Mutating an antibody Fv against a DUF4440 domain-containing protein from Bacillota

Target sequence: MKDAIQTSKTIWNAMHEENKEALETYIMPNAWFVHMGITADRDEEIAIIMKRGIVYDTINIEKQEVNTVGPVTFVYSKMKLTAIVNGQSVTNPFVVTEAYIEEEGKLRLASMSYTRINY

Starting Fv, with VH and VL each numbered sequentially: VH: QVQLLESGGKLVKPGGSLRLSCAASGFTVYEHNMIWIRQAPGKGLEWISYIRRRSVFTIYADSLMGRFTISRDNAKNSLYLQMNSLRTEDTAVYYCARRLNIGFGVLLDDNDEEHWGQGTLVTVSS VL: DIVMTQSPLSLPVTPGEPASISCRSSQSLLHQVLGQTLEWYLQKPGQSPQLLIYLASKRASGVPDRFSGSGSGTDFTLKISRVEAEDAGVYYCMQYLNGPLTFGGGTKVEIK

The two are predicted to dock like this:
């Protein structure tokens, strides 16, 4: 029904482009983000991006899988992410779990969790 | 301007209970990471507990083992410390403080001020 | 628990001279997400503590530029380029990498 893959790609592009308006549009106000065990709310996550605490240098999405469970649409994004964190470029493989809920006729992100792949 | 005012410190017998208050003005307590810290007379600083902004997540010093509970009342814009089973070693000045919000090596707040209250003295003595 | 060790315990300083305070942690304070999780505080006589330095090296608002922090990992230094009478007090380092949050034992700076 809603294109969860397209919404996911829009959000990832907004993180790369540092597009605050797009992030605020597609992310629920009470959404949480988990990075390496650290929880940030939406406003904190946007502040991290805008202040370049993390710079999304290369977002290589390798595949995305969608699973709808009741009112929640999950996107599982397998990727190789190169980011600049604390002034250093790091590359990590992730499966990112993205949870979407429909609000006012569009999908908005309610949760995003980064799971590092340990090969 | 930003102010924190602790209250409720008094003389209490060992085994007793006491609730400390921290009234905040100039900011919304719910929007900030908040902590309690104490200082025994003539001693250094000891962290007690932490409560995360916009959350029920709390952490405590291991030595206080369920005797102390941090809480927040958003309607009163206040932070609390409930202290139970008090011991003489709990004698200290108790401070509340607003923590800086830092993530990914950057300050997430527009202002880089951390604020402490002036403290309230708890004396635990027979 | 992360143990924070400060030296010296007491530091008498002549006004206008530099001062240097060391803080060592029992493990690295570098967090991939949070950065260098080390802060410096000053407690002046009769006052509550005030933040001087966060992220090991960044001065808090209103802190004079004679204060500087440096170091990484397990070894950190606070320097005062020219000590003034108002700088007297006890200096503490603190780590916030892991709970419980822990402070160093303090360094008392006395103006001679």
């Amino acid at each position: 029904m809603k294109d969860a893959i397209q919404t996911s790609k829009t959000i990832w592009n907004a993180m790369h482009e540092e597009n605050k308006e797009a992030l605020e549009t597609y992310i629920m106000p009470n959404a949480w983000f988990v990075h390496m065990g650290i929880t940030a709310d939406r406003d904190e996550e946007i502040a991290i991006i805008m202040k370049r605490g993390i710079v999304y240098d290369t977002i290589n999405i390798e595949k995305q899988e969608v699973n709808t469970v009741g009112p929640v649409t999950f996107v599982y994004s397998k990727m190789k992410l190169t980011a600049i964190v604390n002034g250093q470029s790091v590359t990590n493989p992730f499966v990112v779990t993205e949870a979407y809920i429909e609000e006012e006729g569009k999908l908005r992100l309610a949760s995003m969790s980064y799971t590092r792949i340990n090969y | 301007q930003v102010q924190l005012l602790e209250s409720g410190g008094k003389l209490v017998k060992p085994g007793g209970s006491l609730r400390l208050s921290c009234a905040a003005s100039g900011f919304t307590v719910y929007e900030h990471n908040m902590i309690w810290i104490r200082q025994a007379p003539g001693k250094g600083l000891e962290w007690i507990s932490y409560i995360r902004r916009r959350s029920v997540f709390t952490i405590y010093a291991d030595s206080l083992m369920g005797r102390f509970t941090i809480s927040r009342d958003n309607a009163k814009n206040s932070l609390y410390l409930q202290m139970n089973s008090l011991r003489t070693e709990d004698t200290a000045v108790y401070y509340c403080a607003r923590r800086l919000n830092i993530g990914f090596g950057v300050l997430l707040d527009d202002n880089d001020e951390e604020h402490w209250g002036q403290g309230t003295l708890v004396t635990v003595s027979s | 628990d992360i143990v924070m060790t400060q030296s010296p315990l007491s530091l008498p300083v002549t006004p206008g001279e530099p001062a240097s305070i060391s803080c060592r942690s029992s493990q690295s304070l570098l967090h991939q997400v949070l950065g260098q999780t080390l802060e410096w505080y000053l407690q002046k006589p009769g006052q509550s503590p005030q933040l001087l330095i966060y992220l090991a090296s960044k001065r808090a608002s209103g802190v004079p530029d004679r204060f500087s922090g440096s170091g990484s990992g397990t070894d950190f230094t606070l320097k005062i380029s020219r000590v003034e009478a108002e700088d007297a007090g006890v200096y503490y380092c603190m780590q916030y990498l892991n709970g419980p949050l822990t402070f160093g034992g303090g360094t008392k700076v006395e103006i001679k």

All structures and binding changes described here are computational predictions, not experimental observations.

1. The first mutant combined VH Arg53 to Lys with VL Gly35 to Gln. Arg53, in CDR-H2, formed salt bridges with target Asp41 and Glu44, while Gly35, in CDR-L1, grazed target Asn86. Predicted affinity fell sharply, and the starting design remained the running best. Gln35 hydrogen-bonded to Asn86, but Lys53 kept only the bridge to Glu44, and VH Arg54 lost its bridge to target Asp43. Lysine may span these acids less well than arginine's broad guanidinium group, though either mutation could have been responsible.

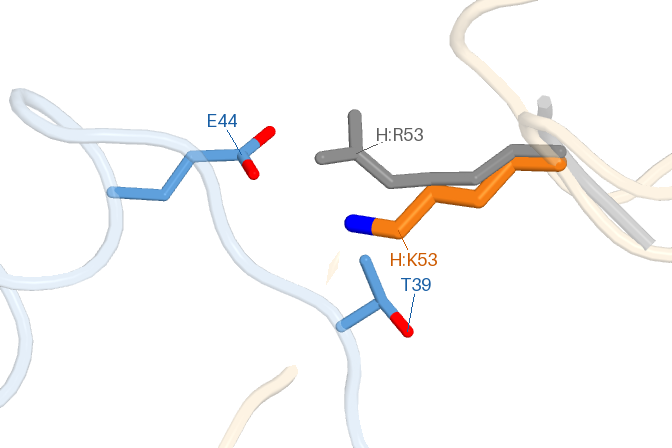
VH Arg53 to Lys near target Thr39 and Glu44, with the old binder laid onto the new pose (old side chain gray, new one orange, target residues blue). These views use one predicted model apiece and draw its polar contacts as dashes; the text counts only contacts that most of the models share.

2. VH Phe104, in CDR-H3, was changed to Trp. Its ring had nestled among target His35, Ile48, Gly53, Ile54 and Val85. The mutation was predicted to stabilize the complex, and this mutant became the running best. Trp104 kept those contacts and added target Met36, although VH Leu107 lost its backbone hydrogen bond to target Lys51. The larger ring probably covered more of this mostly nonpolar patch.

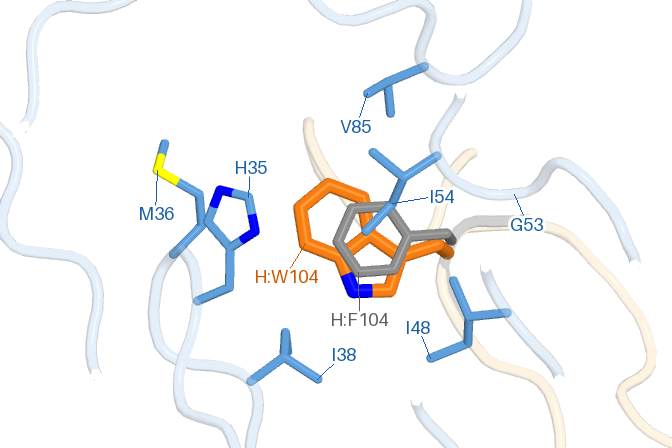
VH Phe104 to Trp among target His35, Met36, Ile48, Ile54 and Val85.

3. Next came VH Gly103 to Leu, together with VH Trp104 back to Phe. Gly103 had only brushed target Ile48, while Trp104 occupied the nonpolar patch. This mutant outperformed the running best in silico and replaced it. Leu103 lay against target Glu44 and Ile48, the VH Leu107 hydrogen bond returned, and VL Gln32 and Val33 reached target Met36 and His35, respectively. Since only Leu103 distinguished this mutant from the start, the gain over that design belonged to leucine, which likely filled space that glycine left empty.

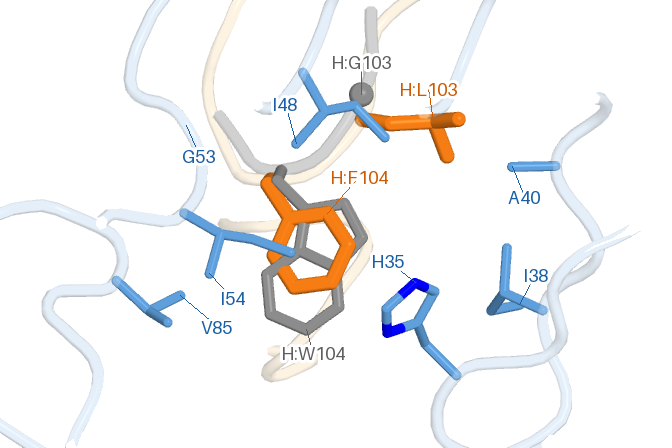
VH Gly103 to Leu and Trp104 to Phe, with target His35, Ala40, Ile48 and Ile54.

4. VH Arg53 to His was paired with VH Val106 to Ala. The arginine bridged target Asp41 and Glu44, and the valine, in CDR-H3, rested against target Lys51 and Gly53. The pair was predicted to be very harmful. No reliable pose emerged, so new contacts could not be assigned. Histidine is shorter than arginine and mostly neutral, and alanine offers less surface than valine, so either loss might have mattered.

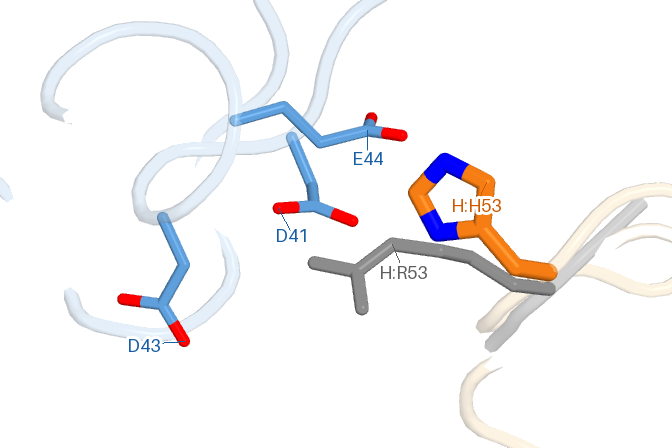
VH Arg53 to His near target Asp41, Asp43 and Glu44, with the mutant laid onto the earlier design's pose.

5. This mutant carried VH Leu103 to Trp and VL Leu34 to Lys. Leu103 touched target Glu44 and Ile48, and Leu34, in CDR-L1, touched target Ile38. The modelled interaction got weaker, so Leu103 and Leu34 stayed. Trp103 extended to target Ile38, Thr39 and Ala40, but Lys34 hardly met Ile38, VL His31 lost it, and the VH Leu107 hydrogen bond disappeared. The bulky indole may have displaced its neighbors, or lysine may have suited the nonpolar Ile38 poorly.

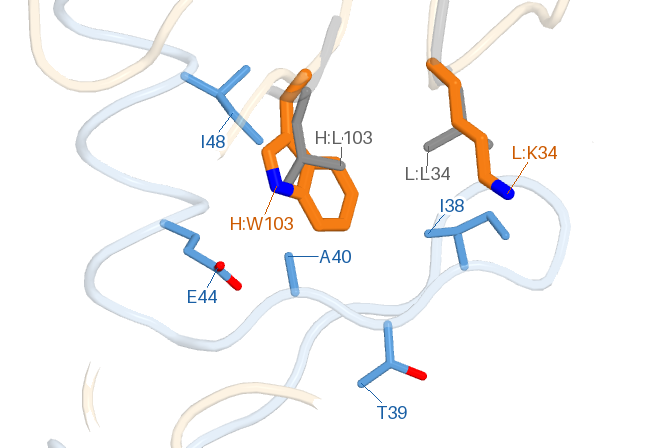
VH Leu103 to Trp and VL Leu34 to Lys, with target Ile38, Thr39, Ala40, Glu44 and Ile48.

6. VH Arg54 to Ser accompanied VH Phe104 to Tyr. Arg54, in CDR-H2, formed salt bridges with target Asp41 and Asp43, and Phe104 sat in the nonpolar patch. Together they were predicted to destabilize the complex severely. Tyr104 preserved the ring's contacts and hydrogen-bonded to target His35, while Ser54 hydrogen-bonded to target Glu44 and the Thr39 backbone. The lost salt bridges seemed the likelier cause, although burying tyrosine's hydroxyl could also have carried a cost.

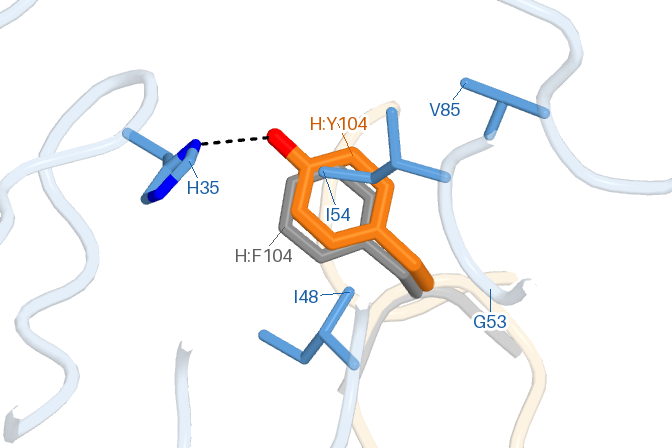
VH Phe104 to Tyr among target His35, Ile48, Gly53, Ile54 and Val85.

7. The mutations here were VH Gly105 to His and VL His31 to Lys. Gly105, in CDR-H3, skimmed target Asn86, and His31, in CDR-L1, leaned on target Ile38. The mutant underperformed the running best in silico. His105 made fuller contact with Asn86, but Lys31 scarcely reached Ile38, and VL Gln32 and Val33 lost target Met36 and His35. A looser CDR-L1, or the loss of glycine's flexibility, may have outweighed the added contact.

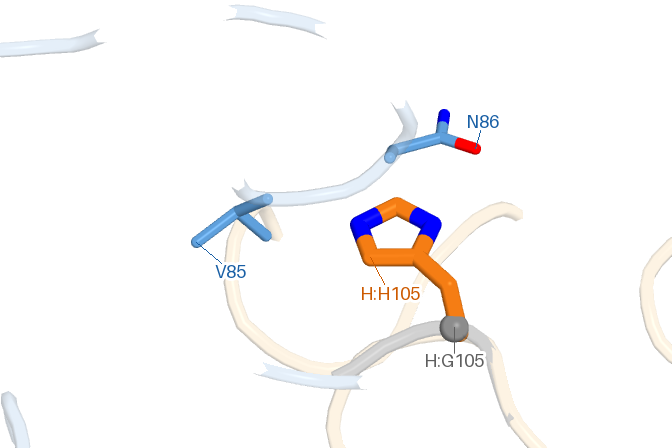
VH Gly105 to His beside target Val85 and Asn86.

8. VH Arg52 to Thr was tested with VH Phe104 to Ile. Arg52, in CDR-H2, lay against target Thr39, and Phe104 reached from target His35 to Val85. Predicted affinity dropped steeply. The Fv could not be placed with confidence, which left the cause open. Isoleucine is nonpolar, but its branched side chain may have been a poor substitute for a flat ring.

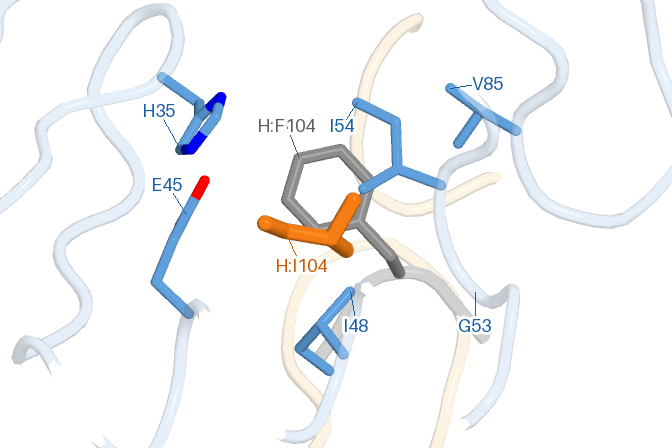
VH Phe104 to Ile with target His35, Ile48, Ile54 and Val85.

9. Adjacent arginines were replaced, VH Arg52 to Tyr and VH Arg53 to Lys. The former contacted target Thr39, the latter target Asp41 and Glu44. The combination was predicted to be strongly destabilizing, and its pose was uncertain. As in mutant 1, keeping a positive charge at position 53 did not preserve predicted affinity, though the accompanying mutation again obscured the cause.

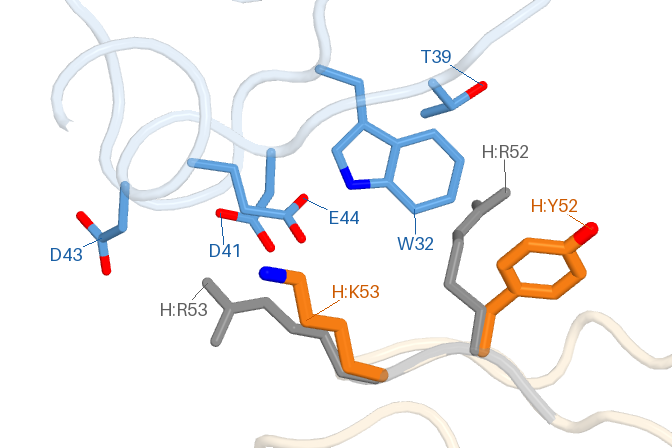
VH Arg52 to Tyr and Arg53 to Lys near target Thr39, Asp41, Asp43 and Glu44, with the mutant laid onto the earlier design's pose.

10. VH Leu107 to Ile altered a CDR-H3 residue that held target Lys51 through a backbone hydrogen bond. The mutation was predicted to be harmless but no real help, and the running best was kept. Ile107 retained the bond, although VH Leu103 slipped from target Glu44. A backbone contact presumably depended little on the side chain.

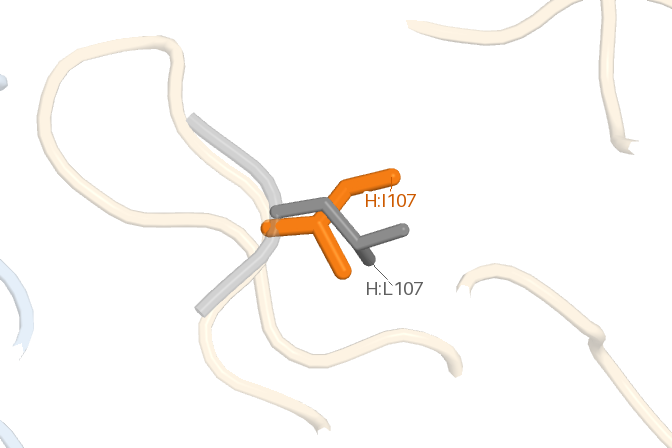
VH Leu107 to Ile, with no target residue close enough to be drawn.

11. VH Leu103 and VH Phe104 were both changed to Arg. Both had touched target Ile48, with Leu103 also meeting target Glu44 and Phe104 filling the nonpolar patch. The mutant fell far below the running best in silico and gave no trustworthy pose. Despite the nearby acids, burying charged groups against a largely hydrophobic surface was probably costly.

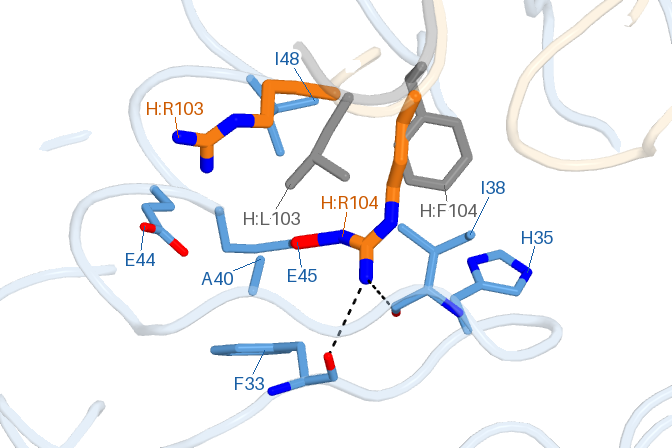
VH Leu103 to Arg and Phe104 to Arg, with target His35, Ile38, Glu44, Glu45 and Ile48.

12. VH Phe104 to Thr was combined with VL Leu34 to Met. Phe104 spanned the nonpolar patch, and Leu34 covered target Ile38. The modelled interaction became much weaker. Met34 still touched Ile38, though VL His31 no longer did, and Thr104 lost target His35 and Val85. New backbone hydrogen bonds from VL Gln32 and Val33 to target Asn86 apparently could not offset an underfilled patch.

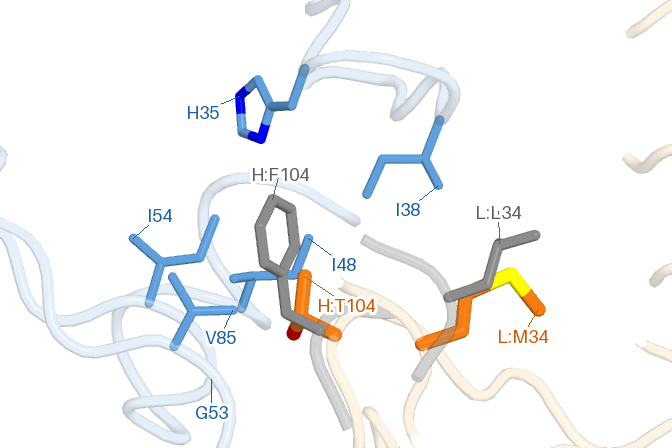
VH Phe104 to Thr and VL Leu34 to Met, with target His35, Ile38, Ile48, Ile54 and Val85.

13. Another pairing joined VH Phe104 to Asn with VL Val33 to Trp. Val33, in CDR-L1, contacted target His35, Met36 and Ile38, beside the patch held by Phe104. A large fall in predicted affinity followed. Trp33 additionally reached target Ile54, but Asn104 kept only target Ile48 and Gly53. The small polar amide likely left the patch poorly covered, although crowding by tryptophan could not be excluded.

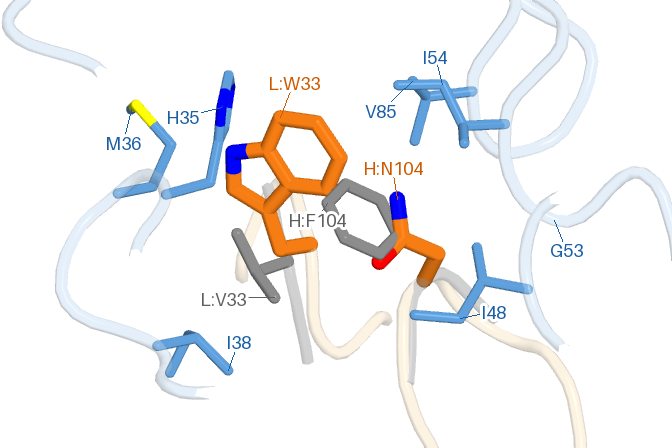
VH Phe104 to Asn and VL Val33 to Trp, with target His35, Met36, Ile38, Ile48 and Ile54.

14. VH Arg53 to Tyr was made alone, at the residue bridging target Asp41 and Glu44. It was predicted to destabilize the complex greatly. Tyr53 hydrogen-bonded to Glu44 and the target Thr39 backbone, but the salt bridges were gone. VH Arg54 also lost its bridge to target Asp43, and VH Arg52 left Thr39. This single mutation established the importance of Arg53 in the model, probably because its charge and shape together organized the loop against the acids.

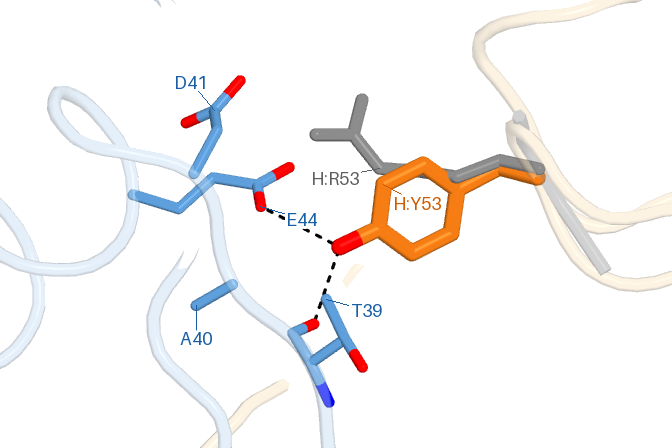
VH Arg53 to Tyr near target Thr39, Ala40, Asp41 and Glu44, with the old binder laid onto the new pose.

15. VH Leu107 to Phe changed the residue whose backbone bonded to target Lys51. Predicted affinity was essentially unchanged, so leucine was retained. The bond persisted while neighboring contacts shifted: VH Val106 gained target Ile48, and VH Leu108 traded target Ala47 and Ile48 for Asp43 and a backbone bond to Lys51. As with isoleucine, the side chain at 107 seemed to contribute little.

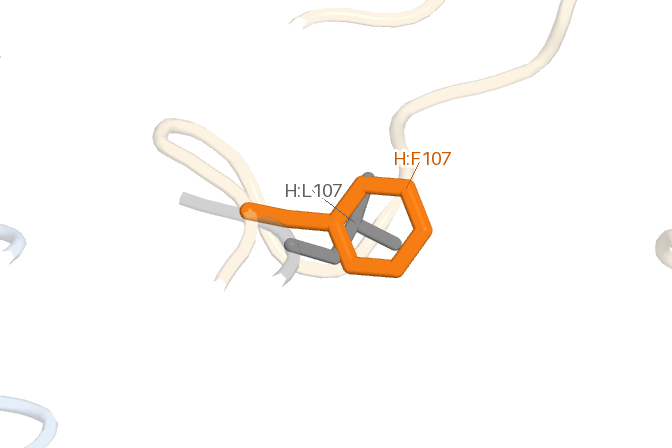
VH Leu107 to Phe, with no target residue near enough to be shown.

16. VH Phe104 to Leu came with VL Leu34 to Ile, at residues touching the nonpolar patch and target Ile38, respectively. The mutant underperformed by a wide margin in silico. Ile34 kept its contact, whereas Leu104 gained Ile38 but lost target Gly53 and Val85, and VL Gln32 and Val33 lost target Met36 and His35. Hydrophobicity alone seemed insufficient at 104, though the VL mutation may have contributed.

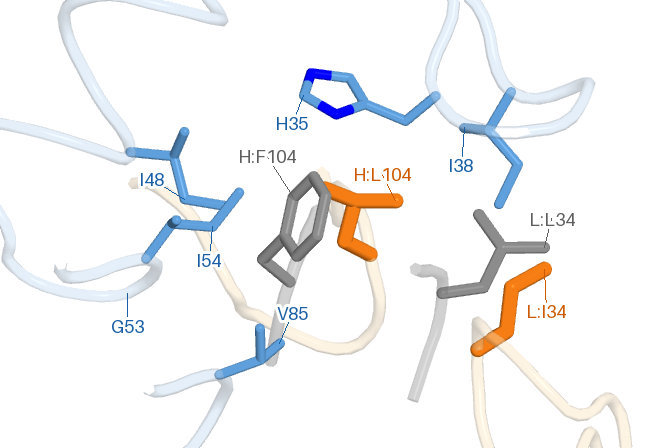
VH Phe104 to Leu and VL Leu34 to Ile, with target His35, Ile38, Ile48, Gly53, Ile54 and Val85.

The best design overall was mutant 3, which differed from the start only by VH Gly103 to Leu. It had a confidently modelled interface and far outperformed the starting design in silico.

Final sequence: VH: QVQLLESGGKLVKPGGSLRLSCAASGFTVYEHNMIWIRQAPGKGLEWISYIRRRSVFTIYADSLMGRFTISRDNAKNSLYLQMNSLRTEDTAVYYCARRLNILFGVLLDDNDEEHWGQGTLVTVSS VL: DIVMTQSPLSLPVTPGEPASISCRSSQSLLHQVLGQTLEWYLQKPGQSPQLLIYLASKRASGVPDRFSGSGSGTDFTLKISRVEAEDAGVYYCMQYLNGPLTFGGGTKVEIK

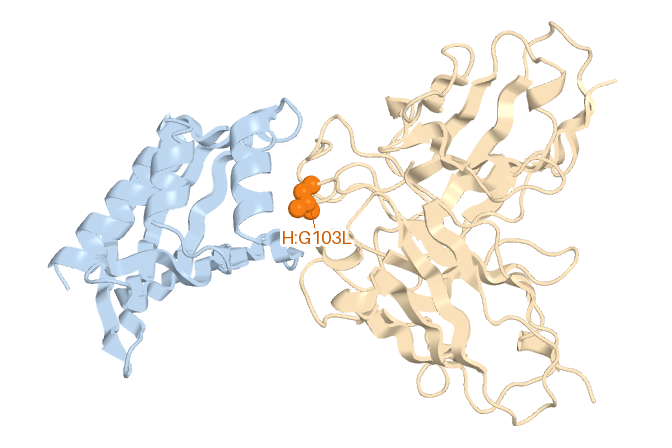
The whole final complex, with the target pale blue, the binder pale orange and the changed side chain, VH Leu103, as orange spheres.

Against this target, the predictions favored arginines at VH 53 and 54, facing target Asp41, Asp43 and Glu44, with the firmest evidence for Arg53. They favored leucine at VH 103 against target Glu44 and Ile48, and an aromatic ring at VH 104 among target His35, Ile48, Gly53, Ile54 and Val85. Trp beat Phe there beside Gly103 but was not tried beside Leu103. The best design also kept VL His31, Val33 and Leu34 against target Ile38, while VH 107, bonded through its backbone, accepted Leu, Ile or Phe.

The predictions argued against trading the CDR-H2 salt bridges for neutral hydrogen bonds. They also disfavored nonaromatic residues at VH 104, arginines at VH 103 and 104 together, and lysine beside target Ile38, although these lessons came from paired mutations and were less certain.